The surface this nanobody comes to cover is a patchwork of helices, loops and a short stretch of strand, where small and hydrophobic side chains mix with polar ones. It belongs to a peptidase M10 metallopeptidase domain-containing protein from the Terrabacteria group.

The target sequence, which may be one domain of that protein: MKRLLRTLAAGAALSAVAAAPAAASHSWNNYHWARTANPFTLQVGDNVLGDWDTHLRTANGDWSASAVMDTPTVPGTSNRRCSMTAGTAQVCNAKYGNNGWLGLASINLSGSHIMQASAKMNDTYFAGATYNNPNEKLHVMCQEIGHTFGLGHTSEDGSSQNTCMDYFSNTGTAATSTTSTHPNQHDYDQLAAIYSHTDSMSTLASSPATSAGMAGRSDARAYRTQRTDRGNHSEIMEHFSDGTTRITDVLWADGPRPTVDRG

The starting nanobody: DVQLVESGGGLVQAGGSLRLSCAASGFIKDVRLMYWGRQAPGKGREWVSGITRKSDNKAYASSVKGRFTISRDNAKNTLYLQMNNLKPEDTALYYCARSVQVAPKTEYYWGQGTQVTVSS

Predicted structure:
């Protein structure tokens, strides 16, 4: 008995297509604070006023649930301009004007090592009806702080991944939603991955010795600036003659945007 | 004043398993971060794994991830390290530690360690 079984190899053998790159790592290009030991402490300077103080402390408490890092809230060393201080992240709020952005996170880099960082909340937009709610404020605060130690975004489609590092907006019909206002386990796992190694030197402040906008970067001019747009965010990369870079993640409000993120 | 005492080390063949324990003399339920480190002969200290107060976050050095599991029992004031699929390069003095955040500093307290030797 010859059964000519044509192998039904059509279709069935294709199910082993390489899985899509899975949950993409949401590191920010593996930018990280240099440290010679784990766990480490990143001082987060409090330069905020009003209800932002509650959101700052909530976000820092959440990020301190990491097994590699602690993010204590400490007295800020900056002002409304939010000048960076070496070895720290400085968080500020002010009416920065009708310039299109809700929030900024900026990091100064030497190679892949973060040397200083800042996060800015723009009260010009957060005082308005669209953005003046505690859930959106907490979401943006948590996200901007997450950028200061090397996290990127989990998704760009505007859906909630229930992490403050997503593109979801707690506005309009979602203003009472508490989704996406805190880190999730994937964020902590990503931090564990980014910080699974140590470095030969440290970029972290060990004391509040030098403070108050002493970073020379604030006076230098970039010789090259690049902008990449992704949904309601942009990345601004600035290159300096000393070989360092500054990268800013911009969260835009609804409405018109400048062609260059300088104000 | 917290004292940390490690136990459970010993000699084991490659591919084997050991479970380390770290007994604390004081309450650890309020200690945010505890961790294991190790020191191989002729090398500096190496962080191995960390765990938070409620065990809701854990982290591992890339060299041990997938093989080692950290846990803590706050009621028993004890930290654990389950070590599976041991390799000769895991041979080291293993110590447990805790950190104390006193901004802007972090201070570290550690035990004397327990020896783990992995034969090939």
């Amino acid at each position: 008995m010859k059964r000519l079984l044509r192998t039904l190899a059509a279709g069935a053998a294709l199910s082993a297509v390489a899985a899509a790159p899975a949950a993409a790592s949401h590191s920010w290009n593996n930018y990280h604070w240099a440290r010679t030991a784990n766990p480490f402490t990143l001082q987060v300077g409090d330069n905020v006023l009003g209800d932002w103080d509650t959101h700052l402390r909530t976000a820092n408490g959440d990020w301190s649930a990491s097994a590699v890092m602690d993010t204590p809230t400490v007295p800020g060393t900056s002002n409304r301009r939010c000048s960076m201080t070496a070895g720290t992240a400085q968080v500020c709020n002010a009416k920065y004007g009708n310039n299109g952005w809700l929030g900024l996170a900026s990091i100064n880099l030497s190679g892949s090592h973060i040397m200083q960082a800042s996060a800015k909340m723009n009260d010009t937009y957060f005082a308005g009806a669209t953005y003046n709610n505690p859930n959106e404020k907490l979401h943006v605060m948590c996200q901007e702080i997450g950028h200061t130690f090397g996290l990127g975004h989990t998704s760009e489609d505007g859906s909630s991944q229930n992490t403050c590092m997503d593109y979801f907006s707690n506005t309009g019909t979602a203003a009472t939603s508490t989704t996406s206002t805190h880190p999730n386990q994937h964020d902590y796992d990503q931090l564990a991955a980014i910080y699974s190694h140590t470095d030969s030197m440290s970029t972290l402040a060990s004391s509040p010795a030098t403070s108050a906008g002493m970073a020379g970067r604030s006076d230098a001019r970039a010789y090259r600036t690049q902008r990449t747009d992704r949904g309601n965010h942009s990345e601004i990369m600035e290159h300096f003659s000393d070989g360092t870079t500054r990268i800013t993640d911009v969260l835009w409000a609804d409405g018109p945007r400048p062609t260059v993120d300088r104000g | 004043d917290v004292q940390l005492v490690e136990s459970g080390g010993g000699l084991v063949q490659a591919g084997g398993s050991l479970r380390l324990s770290c007994a604390a003399s004081g309450f650890i339920k309020d200690v945010r971060l505890m961790y294991w480190g190790r020191q191989a002969p002729g090398k500096g200290r190496e962080w191995v794994s960390g765990i938070t107060r409620k065990s809701d976050n854990k982290a591992y050095a890339s060299s041990v991830k997938g093989r080692f599991t950290i846990s803590r029992d706050n009621a028993k004031n004890t930290l654990y390290l389950q070590m599976n699929n041991l390799k000769p390069e895991d041979t080291a003095l293993y110590y447990c530690a805790r950190s104390v955040q006193v901004a802007p500093k972090t201070e570290y307290y550690w035990g004397q360690g327990t020896q783990v030797t992995v034969s090939s």

Numbering runs sequentially along each chain and follows no antibody scheme. All structures and binding effects here come from computation, not experiment. Each design mutates the running best, beginning with the starting nanobody, which has no reliable predicted position on the target.

## Design 1: P104→L + T106→N

Two mutations in the binder's CDR3 replace a rigid proline with leucine and a threonine with asparagine. What the original residues touch is unknown. The pair is predicted to be damaging and is dropped. The nanobody still has no dependable placement, so contacts cannot explain the result, and neither mutation can be blamed alone.

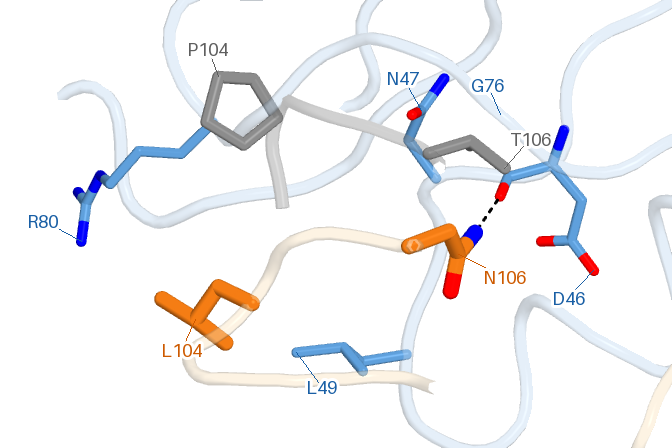
P104→L + T106→N with the old binder laid onto the new pose, showing old side chains in gray, new ones in orange, and target D46, N47, L49, G76 and R80 in blue. Each close-up shows one of several predicted models, with close polar atoms joined by dashes; the text counts only contacts that most of the models share.

## Design 2: G50→W

In CDR2, binder G50, which has no known contacts, becomes the bulkiest amino acid. This design is predicted to bind more weakly than the starting nanobody, so glycine stays. Its position on the target remains uncertain, leaving the cause open.

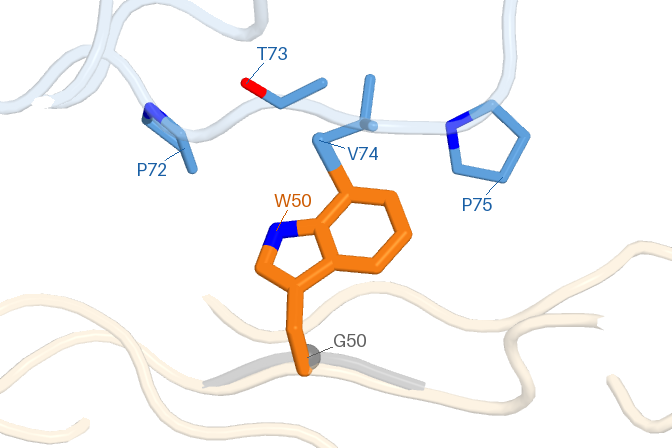
G50→W near target P72, T73, V74 and P75, with the old binder laid onto the new pose.

## Design 3: N57→D

Binder N57, also in CDR2 and without an established partner, trades its neutral amide for a negative carboxylate of similar shape. The swap is predicted to be damaging and is discarded. With no trustworthy complex before or after, there are no contacts to account for it.

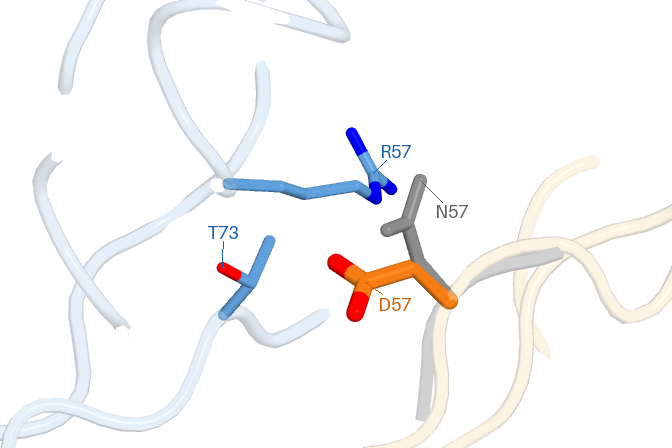
N57→D near target R57 and T73, with the old binder laid onto the new pose.

## Design 4: L33→F

In CDR1, binder L33, whose contacts are likewise unknown, becomes an aromatic phenylalanine. The mutation is predicted to be advantageous, and this design becomes the running best.

A credible complex now appears, with F33 resting against the target's loop residues P39, A67 and D70. Aromatic rings often sit well against proline and alanine, so this one may help seat the nanobody in a way leucine does not.

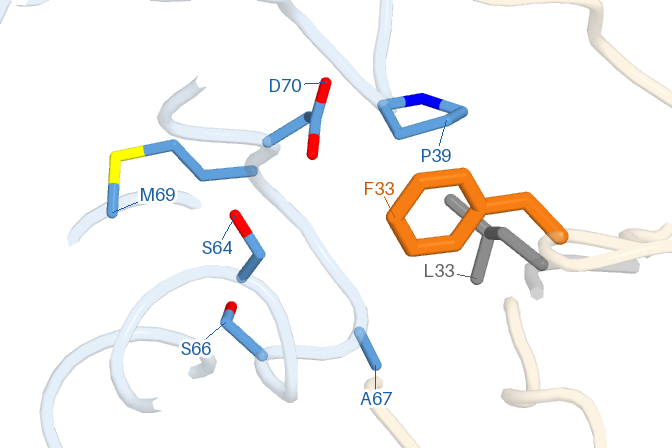
L33→F among target P39, S64, S66, A67, M69 and D70.

## Design 5: N57→L

In the new complex, binder N57 hydrogen-bonds to target Q185 and the backbone of A65, and lies against Y188. Leucine is about the same size but nonpolar. The design is predicted to bind far more weakly, and asparagine stays. The nanobody loses its defined placement, probably because leucine cannot supply the amide's hydrogen bonds.

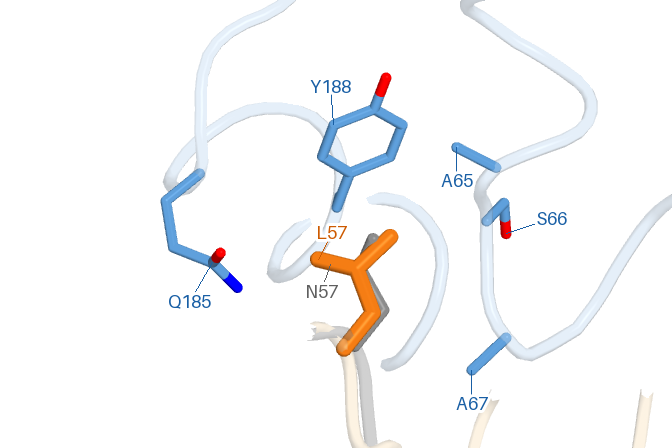
N57→L beside target A65, S66, A67, Q185 and Y188.

## Design 6: K54→R

Binder K54 in CDR2 makes no lasting contact with the target, and arginine preserves its positive charge. The mutation is predicted to be tolerated, with no real gain, and is not carried forward. R54 finds no regular partner either, which likely explains the indifference. Elsewhere, a hydrogen bond from binder R32 to target S64 disappears at no evident cost.

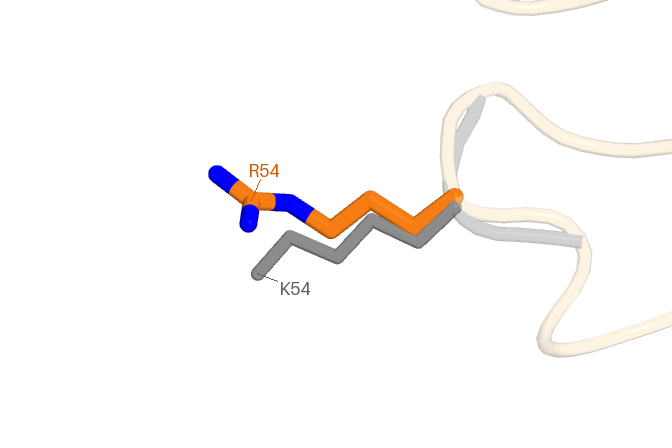
K54→R, with no target residue close enough to be drawn.

## Design 7: Y35→R

The ring of binder Y35 in CDR1 leans on target P39, and this mutation puts a flexible, charged arginine in its place. It is predicted to be damaging, so tyrosine is retained. The complex is no longer well defined. A plausible reason is that the nonpolar proline ring is better matched by an aromatic face than by a charge.

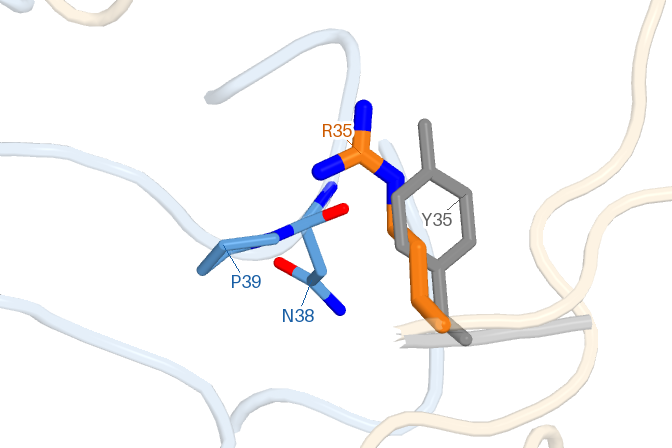
Y35→R beside target N38 and P39.

## Design 8: N57→S

Serine offers a short polar side chain where binder N57 reaches target A65, Q185 and Y188. The result is predicted to bind much more weakly and is set aside. No reliable binding position survives. Polarity alone seems insufficient: a hydroxyl probably cannot span the gap between the target's A65 backbone and Q185 as the amide does.

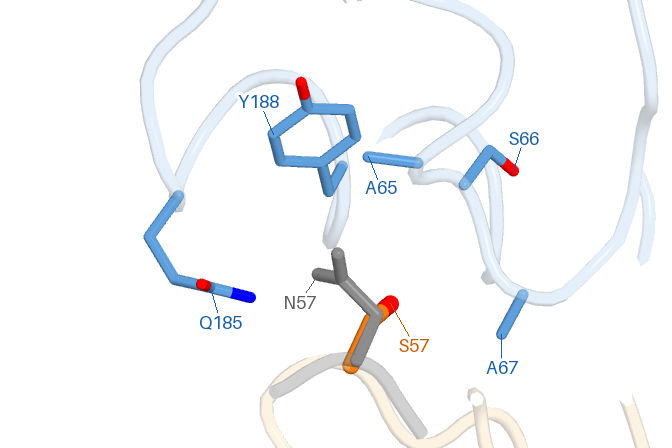
N57→S laid onto the earlier design's pose, with target A65, S66, A67, Q185 and Y188.

## Design 9: T106→S

In CDR3, binder T106 hydrogen-bonds to target T41. Serine keeps the hydroxyl and sheds a methyl group. Predicted binding is about the same, and the running best keeps threonine.

S106 makes the same hydrogen bond, suggesting that the methyl matters little. Nearby contacts reshuffle: binder V102 gains a backbone hydrogen bond to target T41 and touches D70, and binder Y108 meets target P39. Meanwhile, binder S99, Q101 and P104 let go of target P39, D70 and Q43, respectively.

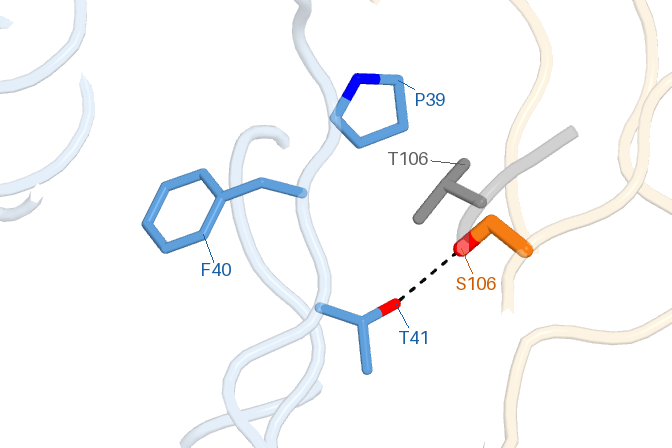
T106→S beside target P39, F40 and T41.

## Design 10: N57→V

Binder N57, with its hydrogen bonds to target A65 and Q185 and its contact with Y188, now becomes a compact, branched valine. This is predicted to be severely damaging and is not kept. The nanobody cannot be placed with confidence, which fits the idea that the site needs both the reach and the polarity of an amide.

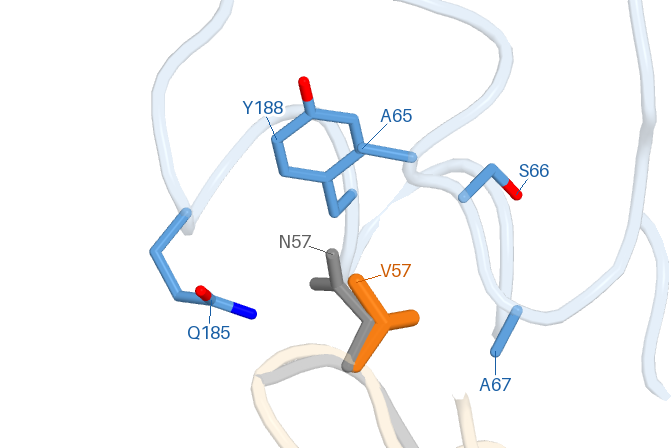
N57→V laid onto the earlier design's pose, with target A65, S66, A67, Q185 and Y188.

## Design 11: T52→G

Binder T52 in CDR2 sits against target A67, and glycine removes its side chain altogether. The design is predicted to bind more tightly, so the running best now carries L33→F + T52→G.

G52 only grazes target A65, S66 and A67, and the gains lie around it. The backbone of binder D56 hydrogen-bonds to target Q185, binder F33 reaches target M69, and binder Y108 meets target P39. In exchange, binder R32 loses a hydrogen bond to the target's S64 backbone, and binder S99 and P104 leave target P39 and S206. Removing bulk may let CDR2 settle more comfortably against this stretch.

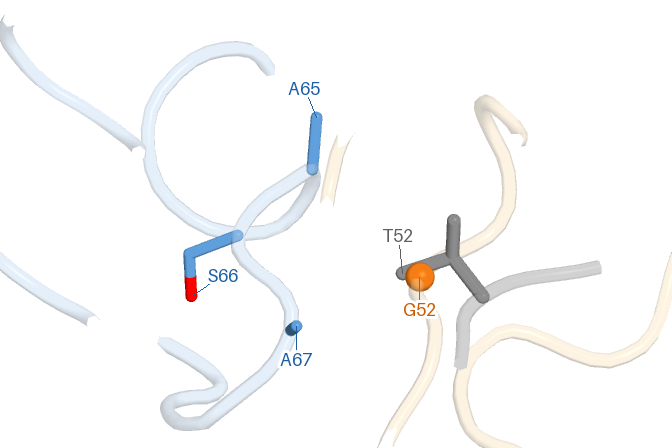
T52→G facing target A65, S66 and A67.

## Design 12: N57→L

With glycine at position 52, binder N57 still hydrogen-bonds to target Q185 and the A65 backbone, and it nestles against A65, S66 and Y188. Leucine in this setting is predicted to be highly damaging, and N57 remains. The defined complex is lost once more, suggesting that extra room nearby does not make the hydrogen bonds dispensable.

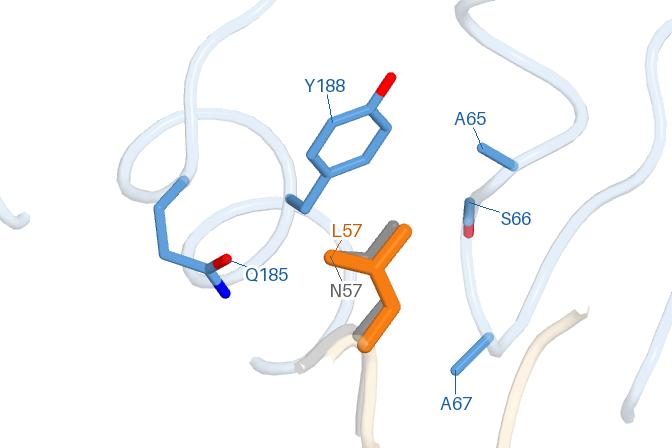
N57→L with target A65, S66, A67, Q185 and Y188.

## Design 13: Q101→R

Binder Q101 in CDR3 lies against target D70 and P72. Arginine brings more length and a positive charge to a spot beside that aspartate. The design is predicted to bind far more weakly and is rejected.

R101 forms no persistent contact, and the nanobody shifts on the target. The longer side chain may not fit where glutamine does, and a nearby opposite charge is no guarantee of a salt bridge.

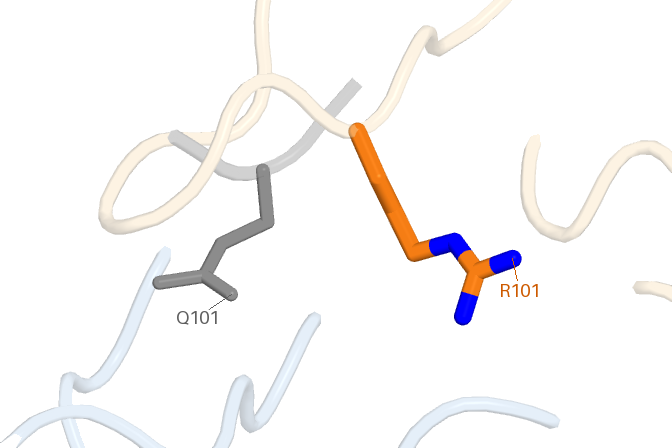
Q101→R with the old binder laid onto the new pose and no target residue close enough to be drawn.

## Design 14: F33→G

Binder F33 covers target P39, A67, M69 and D70, and glycine strips away its side chain. The mutation is predicted to be damaging, leaving the running best unchanged. G33 has no consistent hold on the target. Binder R32 also loses its salt bridge to target D70, and binder S62 its backbone hydrogen bond to target S196. A side chain at position 33 seems to steady the wider interface.

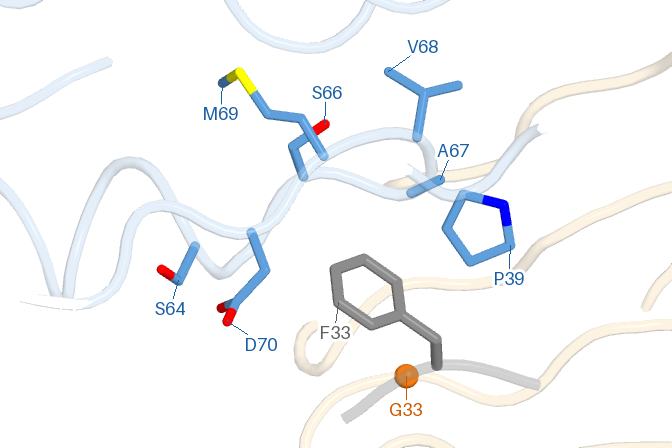
F33→G among target P39, S64, S66, A67, V68, M69 and D70.

## Design 15: G52→L

Leucine adds a sizeable hydrophobic group where binder G52 skims target A65, S66 and A67. This design is predicted to bind much more weakly, so glycine stays.

L52 does press against target A65 and S66, and binder A59 picks up target A67. However, binder D56 loses its backbone hydrogen bond to target Q185, while binder W47 and Y108 part from target S196 and P39. Leucine probably acts as a wedge, consistent with the predicted preference here for glycine, then threonine, then leucine.

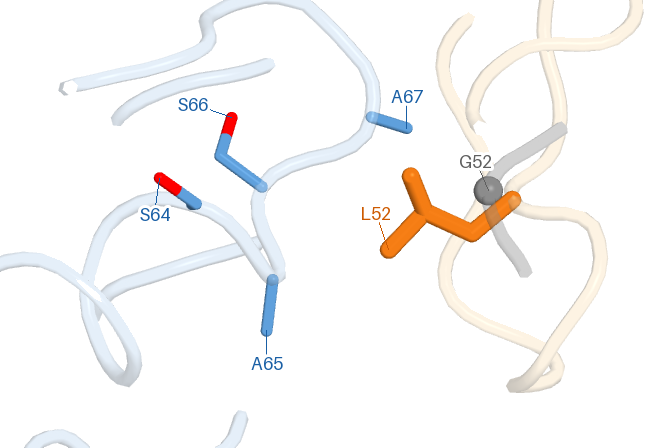
G52→L near target S64, A65, S66 and A67, with the old binder laid onto the new pose.

## Design 16: R32→Y

In CDR1, binder R32 hydrogen-bonds to target S64 and lies along D70, forming a salt bridge with it. Tyrosine substitutes an uncharged ring tipped with a hydroxyl. The exchange is predicted to be very damaging and is dropped. The binding position becomes uncertain. Losing the charge pair is the likeliest cause, since design 6 gives up a hydrogen bond to S64 with little effect.

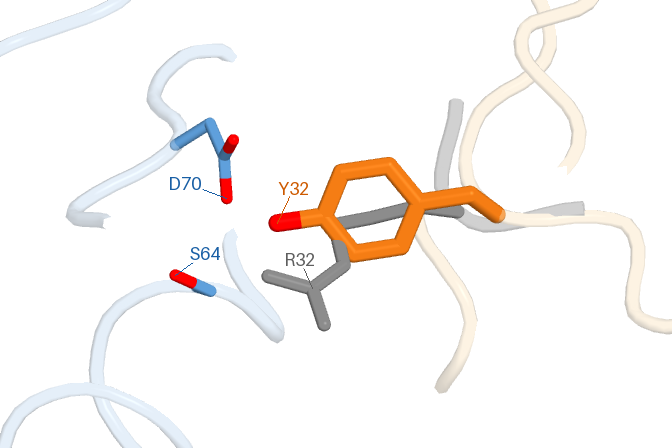
R32→Y laid onto the earlier design's pose, with target S64 and D70.

## Design 17: F33→T + Y108→H

Binder F33 in CDR1 contacts target P39, A67, M69 and D70, while binder Y108 in CDR3 rests on target P39 and hydrogen-bonds to its backbone. Both become smaller residues. Together the mutations are predicted to be advantageous, and both enter the running best.

T33 keeps contact with target P39 and A67, H108 stays against P39 without the hydrogen bond, and binder P104 gains contact with target V74. The smaller pair may let CDR3 fit better, but the contacts do not clearly explain the gain, and neither mutation is tested alone.

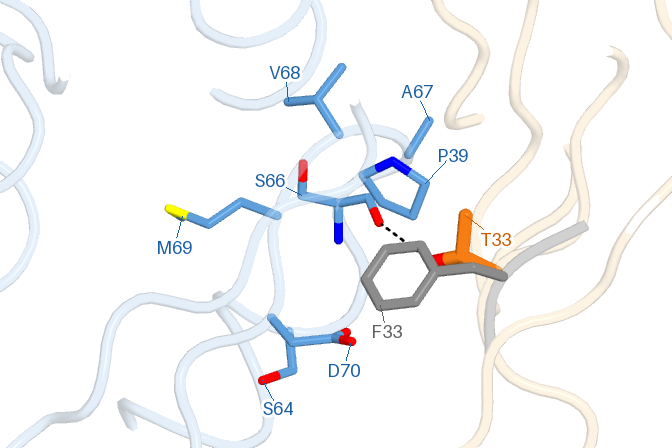
F33→T among target P39, S64, S66, A67, V68, M69 and D70.

## What this target wants from a binder

The best design overall is design 17, which differs from the start by L33→T + T52→G + Y108→H. It is predicted to bind far more tightly than the starting nanobody, although confidence in its modelled interface is only moderate.

Its sequence: DVQLVESGGGLVQAGGSLRLSCAASGFIKDVRTMYWGRQAPGKGREWVSGIGRKSDNKAYASSVKGRFTISRDNAKNTLYLQMNNLKPEDTALYYCARSVQVAPKTEHYWGQGTQVTVSS

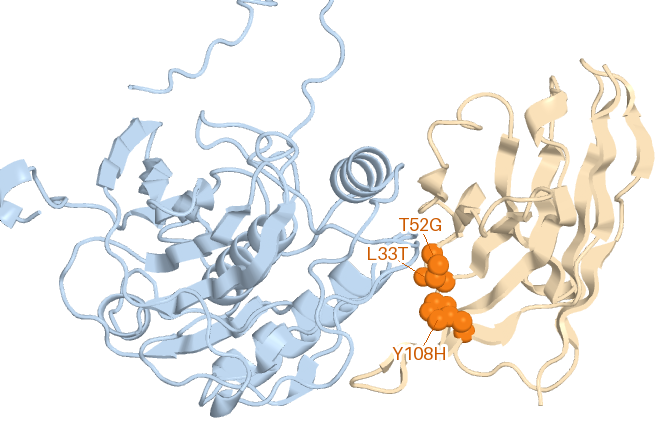
The whole final complex, with the target in pale blue, the binder in pale orange, and side chains that differ from the start as orange spheres.

The predictions favor two polar anchors on the binder. Asparagine at position 57 links the target's A65 backbone to Q185, and every replacement tried fares worse. Arginine at 32 supplies a positive charge for target D70. At position 52, facing target A65 to A67, they favor glycine, apparently for the room it leaves.

Around target P39, the preferred binder residues are tyrosine at 35 and a side chain at 33 that also reaches target A67: phenylalanine or, better, threonine combined with histidine at 108. In CDR3, glutamine at 101 lies against target P72, proline at 104 meets target V74 and P208, and either threonine or serine at 106 can hydrogen-bond to target T41. Binder W47, R53, D56, A59 and S62 complete the modelled interface, though no design tests them.

The predictions argue against replacing the amide at 57, adding bulk at 52, removing the side chain at 33, trading the charge at 32 for tyrosine, or putting arginine at 35 or 101. On this surface, they favor well-placed polar groups and a close fit over added bulk.